# Interface substitutions in an antibody Fv against the toxin RelE

This site poses a mixed chemical problem: its leucines and isoleucines lie among lysines and glutamates, so a binder must cover nonpolar surface while accommodating nearby charges. The target is the addiction module toxin RelE from unclassified Candidatus Peregrinibacteria. All structures and binding changes described here are computed predictions, not laboratory measurements.

Target sequence: MMQILITRYFLQQAKKLKRKFPHLKEDLIKNLESFVPGNEIHIKKSIFKIRIKSQDLNKGKSGGLRSYVYLYQQKNLIIPICIYFKSEQESITEKVLDFHSKKTLEEIITKIAG

Starting Fv: VH: EVQLVESGGGLIQPGGSLRLSCAASGLTFSDDFMSWVRQAPGKGLEWVSVIYLRGNTYYADSVKGRFTISRDNSKNTLYLQMNSLRAEDTAVYYCARFTYYFDSWGQGTLVTVSS VL: DIQMTQSPSSLSASVGDRVTITCQASQDSIFGINWYQQKPGKAPKLLIYDADKLQTGVPSRFSGSGSGTDFTFTISSLQPEDIATYYCQQDGFNSWTFGQGTRLEIK

Co-folded model of the target and the binder:
Amino acid sequence: MMQILITRYFLQQAKKLKRKFPHLKEDLIKNLESFVPGNEIHIKKSIFKIRIKSQDLNKGKSGGLRSYVYLYQQKNLIIPICIYFKSEQESITEKVLDFHSKKTLEEIITKIAG
Amino acid sequence: EVQLVESGGGLIQPGGSLRLSCAASGLTFSDDFMSWVRQAPGKGLEWVSVIYLRGNTYYADSVKGRFTISRDNSKNTLYLQMNSLRAEDTAVYYCARFTYYFDSWGQGTLVTVSS
Amino acid sequence: DIQMTQSPSSLSASVGDRVTITCQASQDSIFGINWYQQKPGKAPKLLIYDADKLQTGVPSRFSGSGSGTDFTFTISSLQPEDIATYYCQQDGFNSWTFGQGTRLEIK
């Protein structure tokens, strides 16, 4: 069973979506618990793009939430890097993803040391 | 109406083991995150453990390695296996449903760890 | 882990008084905080969720406010049945922390 490691960096991103997606935490947990690497979009190295099914969206909407996650296989961890609403953008650039990844890794090192 | 009923509390010596049960009704148990929260006599509330829908579990540092939360969705029952019990584990143990907050609580079951 | 500090630890007030309890988190409470009431011998009951939202069936004399690290719980006009201990609680996503509690008595 993959364990979910949530950073404060990620939570601050999620906070910006909370008003529009009041059930975000429940939906995020449900989708992360269902993570299977072979069923998800592999981006590069250990980074995957996942769809977050949102109970706060109308049926038939093609949008929805997307998250990039880091799979830390050695520790059996899944670590969300960023989250966004697809109807506002299709994807994020590699530079933006690398920035989010760096900020996420900086916090993980601190949590491991603590 | 949601009902949570804890059982399995009692008097046990330090180093002993107990298994708590929580019978749930009036809800779709398999769709709910479930938790244990305890309260030492005359003290405040302390979160103990949570179990998510697919068996992902998290524990307070004070019980990690000694307590195991589990669920049986076919019986609508939550469990807490408590091993290597210590005097400081003496508390009323509440079963609680969690979605964003602890919105449904059982009546609690008392665990006393004493020589 | 986030630590929650409630103030005061106890207080005594008269029927009709405005009562204020505060809760301070050691870090930003990103997903807000919740407030619970526990009457003697009873399980806790949720009153306020997400800092300021009233749970269904809870009287409107109860309210909450605040953001970040500083949160306030208010009873606008104290009633005899409000004798209880009140707890704030923060959601750390995969961990949960309660304040130490505030014991409220009627004088």

Numbering is sequential along each chain. Binder residues carry VH or VL, and unlabelled residues belong to RelE. Each round modifies the current lead, initially the starting Fv, and only improvements are carried forward.

## Aspartate in place of VH Arg54, leucine in place of VH Tyr100

This pair gives a far poorer predicted binder. Originally, the CDR-H2 arginine lies against Glu33, while the CDR-H3 tyrosine contacts His23 and Lys25 and hydrogen-bonds to the Pro22 backbone. The variant cannot be placed reliably, so repulsion between aspartate and Glu33 is only a possible explanation.

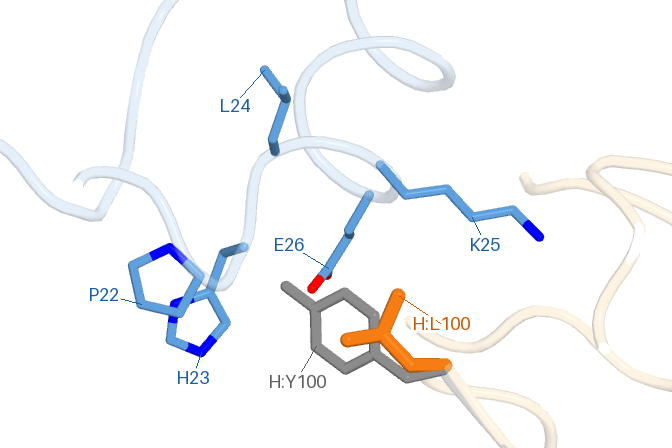
Leucine in place of VH Tyr100, overlaid on the earlier pose near Pro22, His23 and Lys25, with the old side chain gray, the new orange and target residues blue. Dashes in these pictures mark polar contacts in a single prediction; a bond that most other predictions lack is treated as absent in the text.

## Isoleucine in place of VL Phe93

The isoleucine variant is a poorer predicted binder. The CDR-L3 phenylalanine spans Ile6, Leu11, Lys25, Leu28 and Ile29. Isoleucine misses both leucines and loses the backbone hydrogen bond to Lys25, suggesting that a smaller, branched side chain fills this patch less completely.

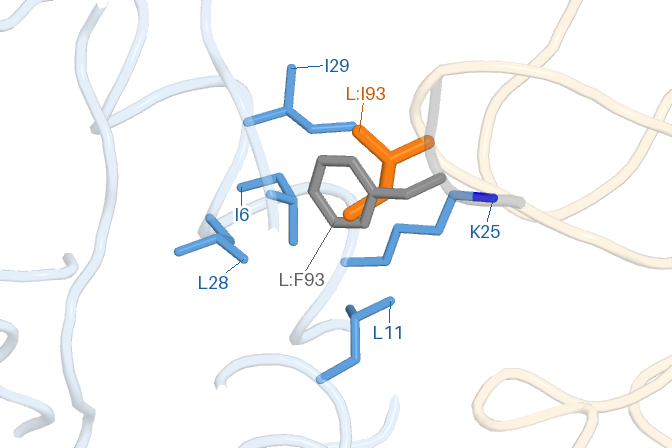
Isoleucine in place of VL Phe93, with Ile6, Leu11, Lys25, Leu28 and Ile29.

## Tryptophan in place of VH Tyr58, glycine in place of VL Asp50

Together these make a poorer predicted binder. The CDR-H2 tyrosine rests on Gln3 and hydrogen-bonds to the Ile4 backbone, whereas tryptophan only leans on Ile4. In CDR-L2, glycine removes the salt bridge to Lys18. Either lost polar interaction could be responsible.

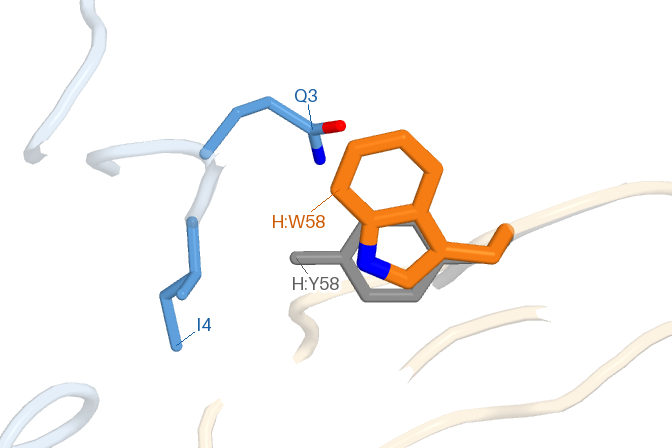
Tryptophan in place of VH Tyr58, with Gln3 and Ile4.

## Arginine in place of VH Tyr100, valine in place of VL Ile30

The result is a better predicted binder and becomes the current lead. Arginine gives up the tyrosine's contacts with Pro22 and Lys25 but hydrogen-bonds to His23. In CDR-L1, valine keeps Leu11 and Lys15, releases Arg8 and gains a backbone hydrogen bond to Lys18. The new bonds may help, although neither substitution can be credited separately.

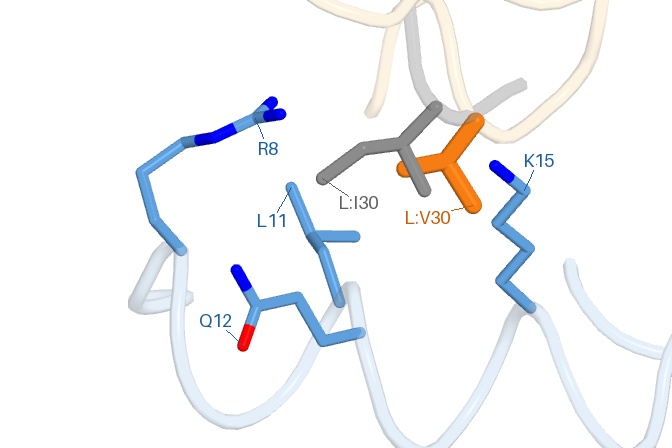
Valine in place of VL Ile30, with Arg8, Leu11 and Lys15.

## Leucine in place of VH Thr57, valine in place of VH Arg100

Compared with the current lead, this is a poorer predicted binder. VH position 57, in CDR-H2, only grazes Gln3 with either side chain. Valine contacts Lys25 instead of His23, and VL Asn94 loses its hydrogen bond to the Ile4 backbone. Leaving His23 is a plausible cost, though it is not isolated here.

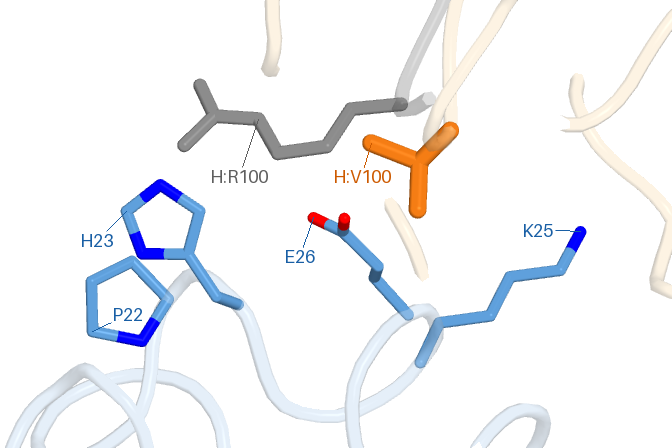
Valine in place of VH Arg100, with His23 and Lys25.

## Glycine in place of VH Tyr58, arginine in place of VL Gly92

A far poorer predicted binder results. Glycine abandons the tyrosine's hold on Gln3 and Ile4. In CDR-L3, a backbone hydrogen bond to Lys25 gives way to a positive charge near Arg8. Lost strand contact and charge repulsion may both contribute.

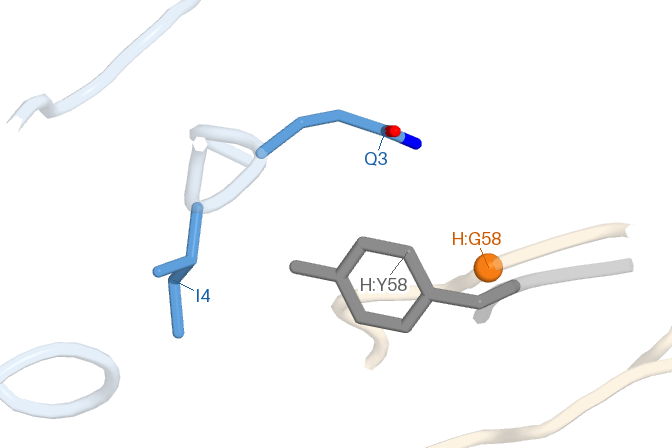
Glycine in place of VH Tyr58, with Gln3 and Ile4.

## Arginine in place of VH Phe33, tyrosine in place of VL Phe93

This variant is a much poorer predicted binder. In the current lead, VH Phe33 of CDR-H1 covers Glu26, Ile29 and Lys30, and VL Phe93 also meets Ile29. No dependable complex emerges for the variant. Burying a charge or hydroxyl against this nonpolar surface could be costly, but there are no new contacts to confirm it.

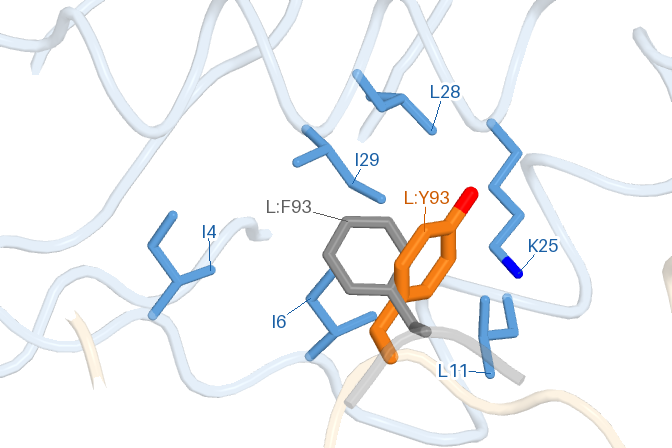
Tyrosine in place of VL Phe93, with Ile6, Lys25, Leu28 and Ile29.

## Glutamate in place of VH Tyr58

Glutamate alone yields a far poorer predicted binder. It merely brushes Gln3 and Ile4, and the hydrogen bond to the strand backbone disappears. Consistent with the tryptophan and glycine rounds, the strand appears to suit tyrosine's combination of a flat ring and a terminal hydroxyl.

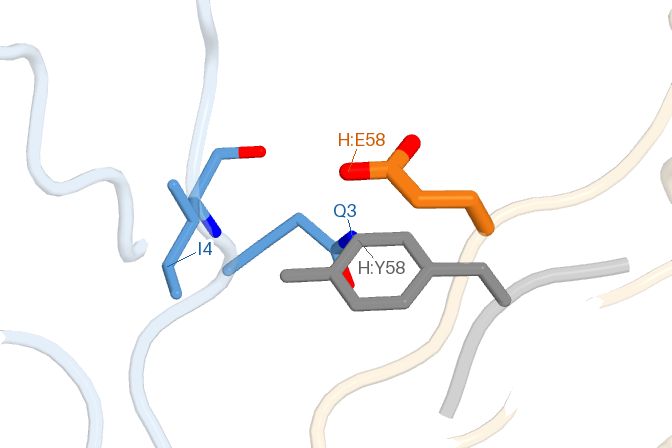
Glutamate in place of VH Tyr58, with Gln3 and Ile4.

## Threonine in place of VH Leu53

With threonine, the Fv is a better predicted binder and becomes the current lead. This CDR-H2 position gives up leucine's contact with Lys30, keeps its backbone hydrogen bond to Glu33 and adds a side-chain bond to the same glutamate. VH Asp31 also gains a backbone bond to Lys30, and VH Tyr52 regains contact with Glu33. A hydroxyl probably helps by satisfying the carboxylate more fully.

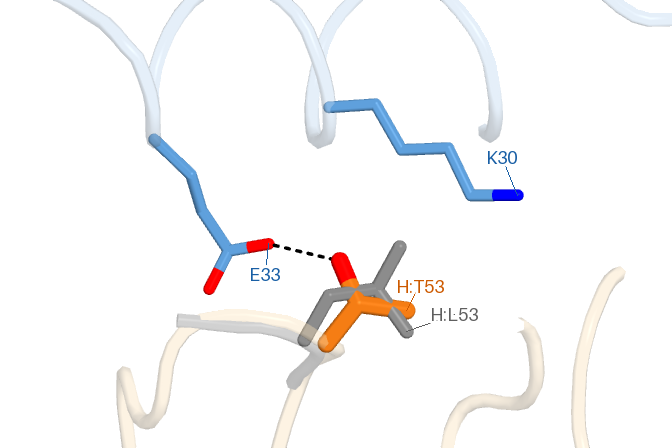
Threonine in place of VH Leu53, with Lys30 and Glu33.

## Lysine in place of VH Arg54, leucine in place of VH Phe98

This round produces a better predicted binder, and both substitutions join the current lead. Lysine preserves the positive charge and the Glu33 contacts but no longer touches Ser34. In CDR-H3, phenylalanine only skims Lys25, and leucine has no stable target contact. These small differences do not explain the gain.

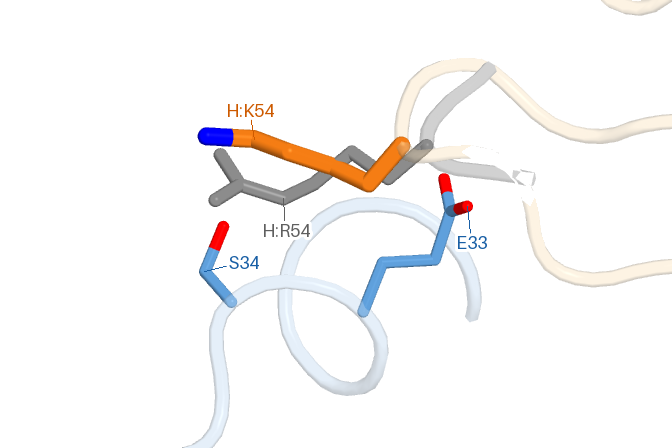
Lysine in place of VH Arg54, with Glu33 and Ser34.

## Glycine in place of VH Tyr101

The glycine variant is a poorer predicted binder. Neither residue contacts RelE consistently, yet the interface shifts: VH Gly55 loses its backbone bond to Glu33, VH Tyr58 leaves Gln3, and VL Phe31 trades Lys25 for Ala14 and Lys18. The tyrosine may support the binding loops from within CDR-H3.

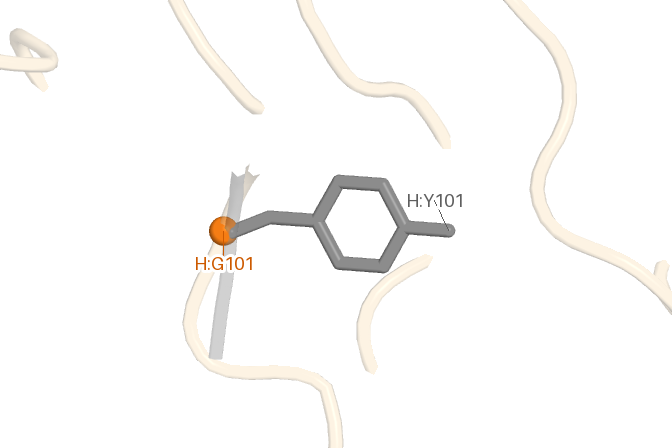
Glycine in place of VH Tyr101, with no target residue near enough to draw.

## Leucine in place of VH Phe29, serine in place of VH Asn56

The pair gives a comparable predicted binder, so the current lead stands. VH position 29, in CDR-H1, has no lasting target contact in either form. In CDR-H2, serine retains Met1 and Glu33, exchanging asparagine's hydrogen bond to the Met2 backbone for a side-chain bond to Glu33. Gains and losses may roughly cancel.

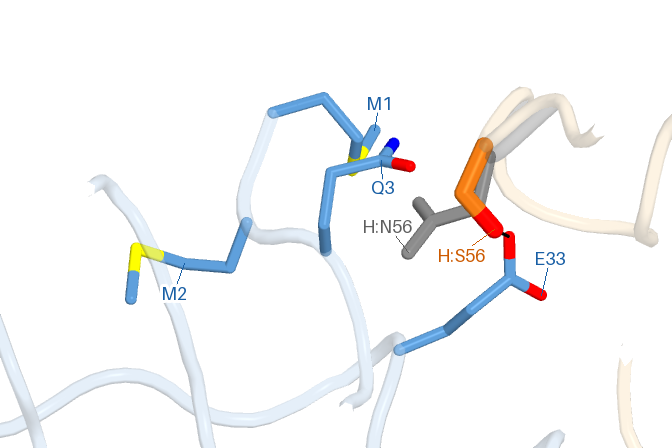
Serine in place of VH Asn56, with Met1, Met2 and Glu33.

## Leucine in place of VH Phe33, glutamate in place of VH Tyr58

Combined, these give a far poorer predicted binder. Leucine fails to maintain the ring's contacts with Glu26, Ile29 and Lys30, while glutamate loses Gln3 and scarcely reaches Ile4. Because this glutamate is very damaging alone in an earlier lead, leucine's own cost is unclear.

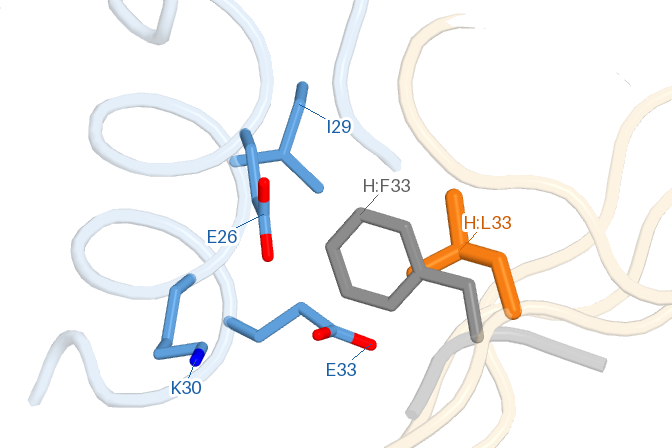
Leucine in place of VH Phe33, with Glu26, Ile29 and Lys30.

## Proline in place of VL Val30, leucine in place of VL Asp91

The Fv becomes a much poorer predicted binder. Proline retains Lys15 and Lys18 but loses Leu11. In CDR-L3, leucine replaces aspartate's salt bridge to Lys25 with a backbone hydrogen bond. Enclosing that lysine without its countercharge is probably unfavorable, though proline may also distort CDR-L1.

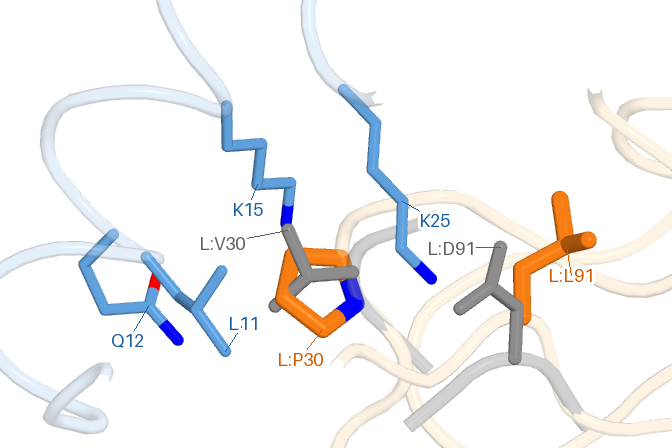
Proline in place of VL Val30 and leucine in place of VL Asp91, with Leu11, Lys15 and Lys25.

## Isoleucine in place of VH Thr57, leucine in place of VL Phe93

This combination is a far poorer predicted binder. VH position 57 remains marginal to Gln3. Leucine touches Ile6 and Leu11 but surrenders the phenylalanine's contacts with Lys25, Leu28 and Ile29. As with isoleucine at VL position 93, hydrophobicity without the ring's shape seems insufficient.

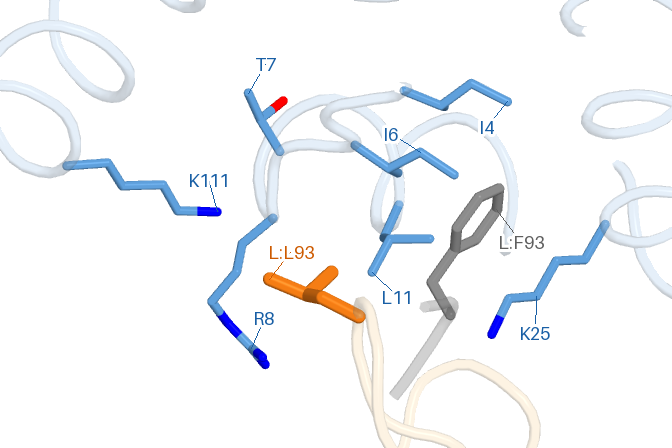
Leucine in place of VL Phe93, with Ile6, Leu11 and Lys25.

## The final design and the site's preferences

The best design overall is a far better predicted binder than the start, with a confidently modelled interface. Its substituted residues are VH Thr53, VH Lys54, VH Leu98, VH Arg100 and VL Val30.

Final Fv: VH: EVQLVESGGGLIQPGGSLRLSCAASGLTFSDDFMSWVRQAPGKGLEWVSVIYTKGNTYYADSVKGRFTISRDNSKNTLYLQMNSLRAEDTAVYYCARLTRYFDSWGQGTLVTVSS VL: DIQMTQSPSSLSASVGDRVTITCQASQDSVFGINWYQQKPGKAPKLLIYDADKLQTGVPSRFSGSGSGTDFTFTISSLQPEDIATYYCQQDGFNSWTFGQGTRLEIK

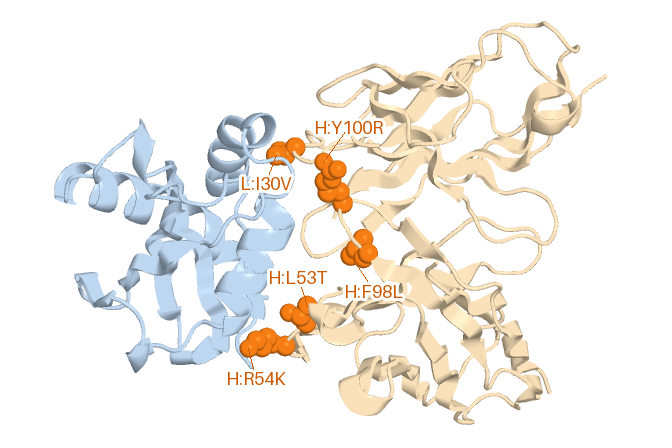
The final complex, with RelE pale blue, the Fv pale orange and side chains that differ from the start as orange spheres.

The predictions favor aromatic anchors surrounded by matched polar groups. Single substitutions support phenylalanine at VL 93 against Ile6, Leu28 and Ile29, tyrosine at VH 58 along the Gln3–Ile4 strand, and a small hydrogen-bond donor at VH 53 beside Glu33. They also favor keeping VH Tyr101, despite its lack of steady target contact.

Paired substitutions point, less firmly, to phenylalanine at VH 33 over Ile29 and to aspartates at VL 50 and VL 91 opposite Lys18 and Lys25. They likewise suggest lysine at VH 54 near Glu33, arginine at VH 100 against His23 and valine at VL 30 on Leu11. The modelled outcomes argue against exchanging the aromatic anchors for aliphatic or charged side chains, removing the lysines' acidic partners, or placing like charges beside Arg8 or Glu33.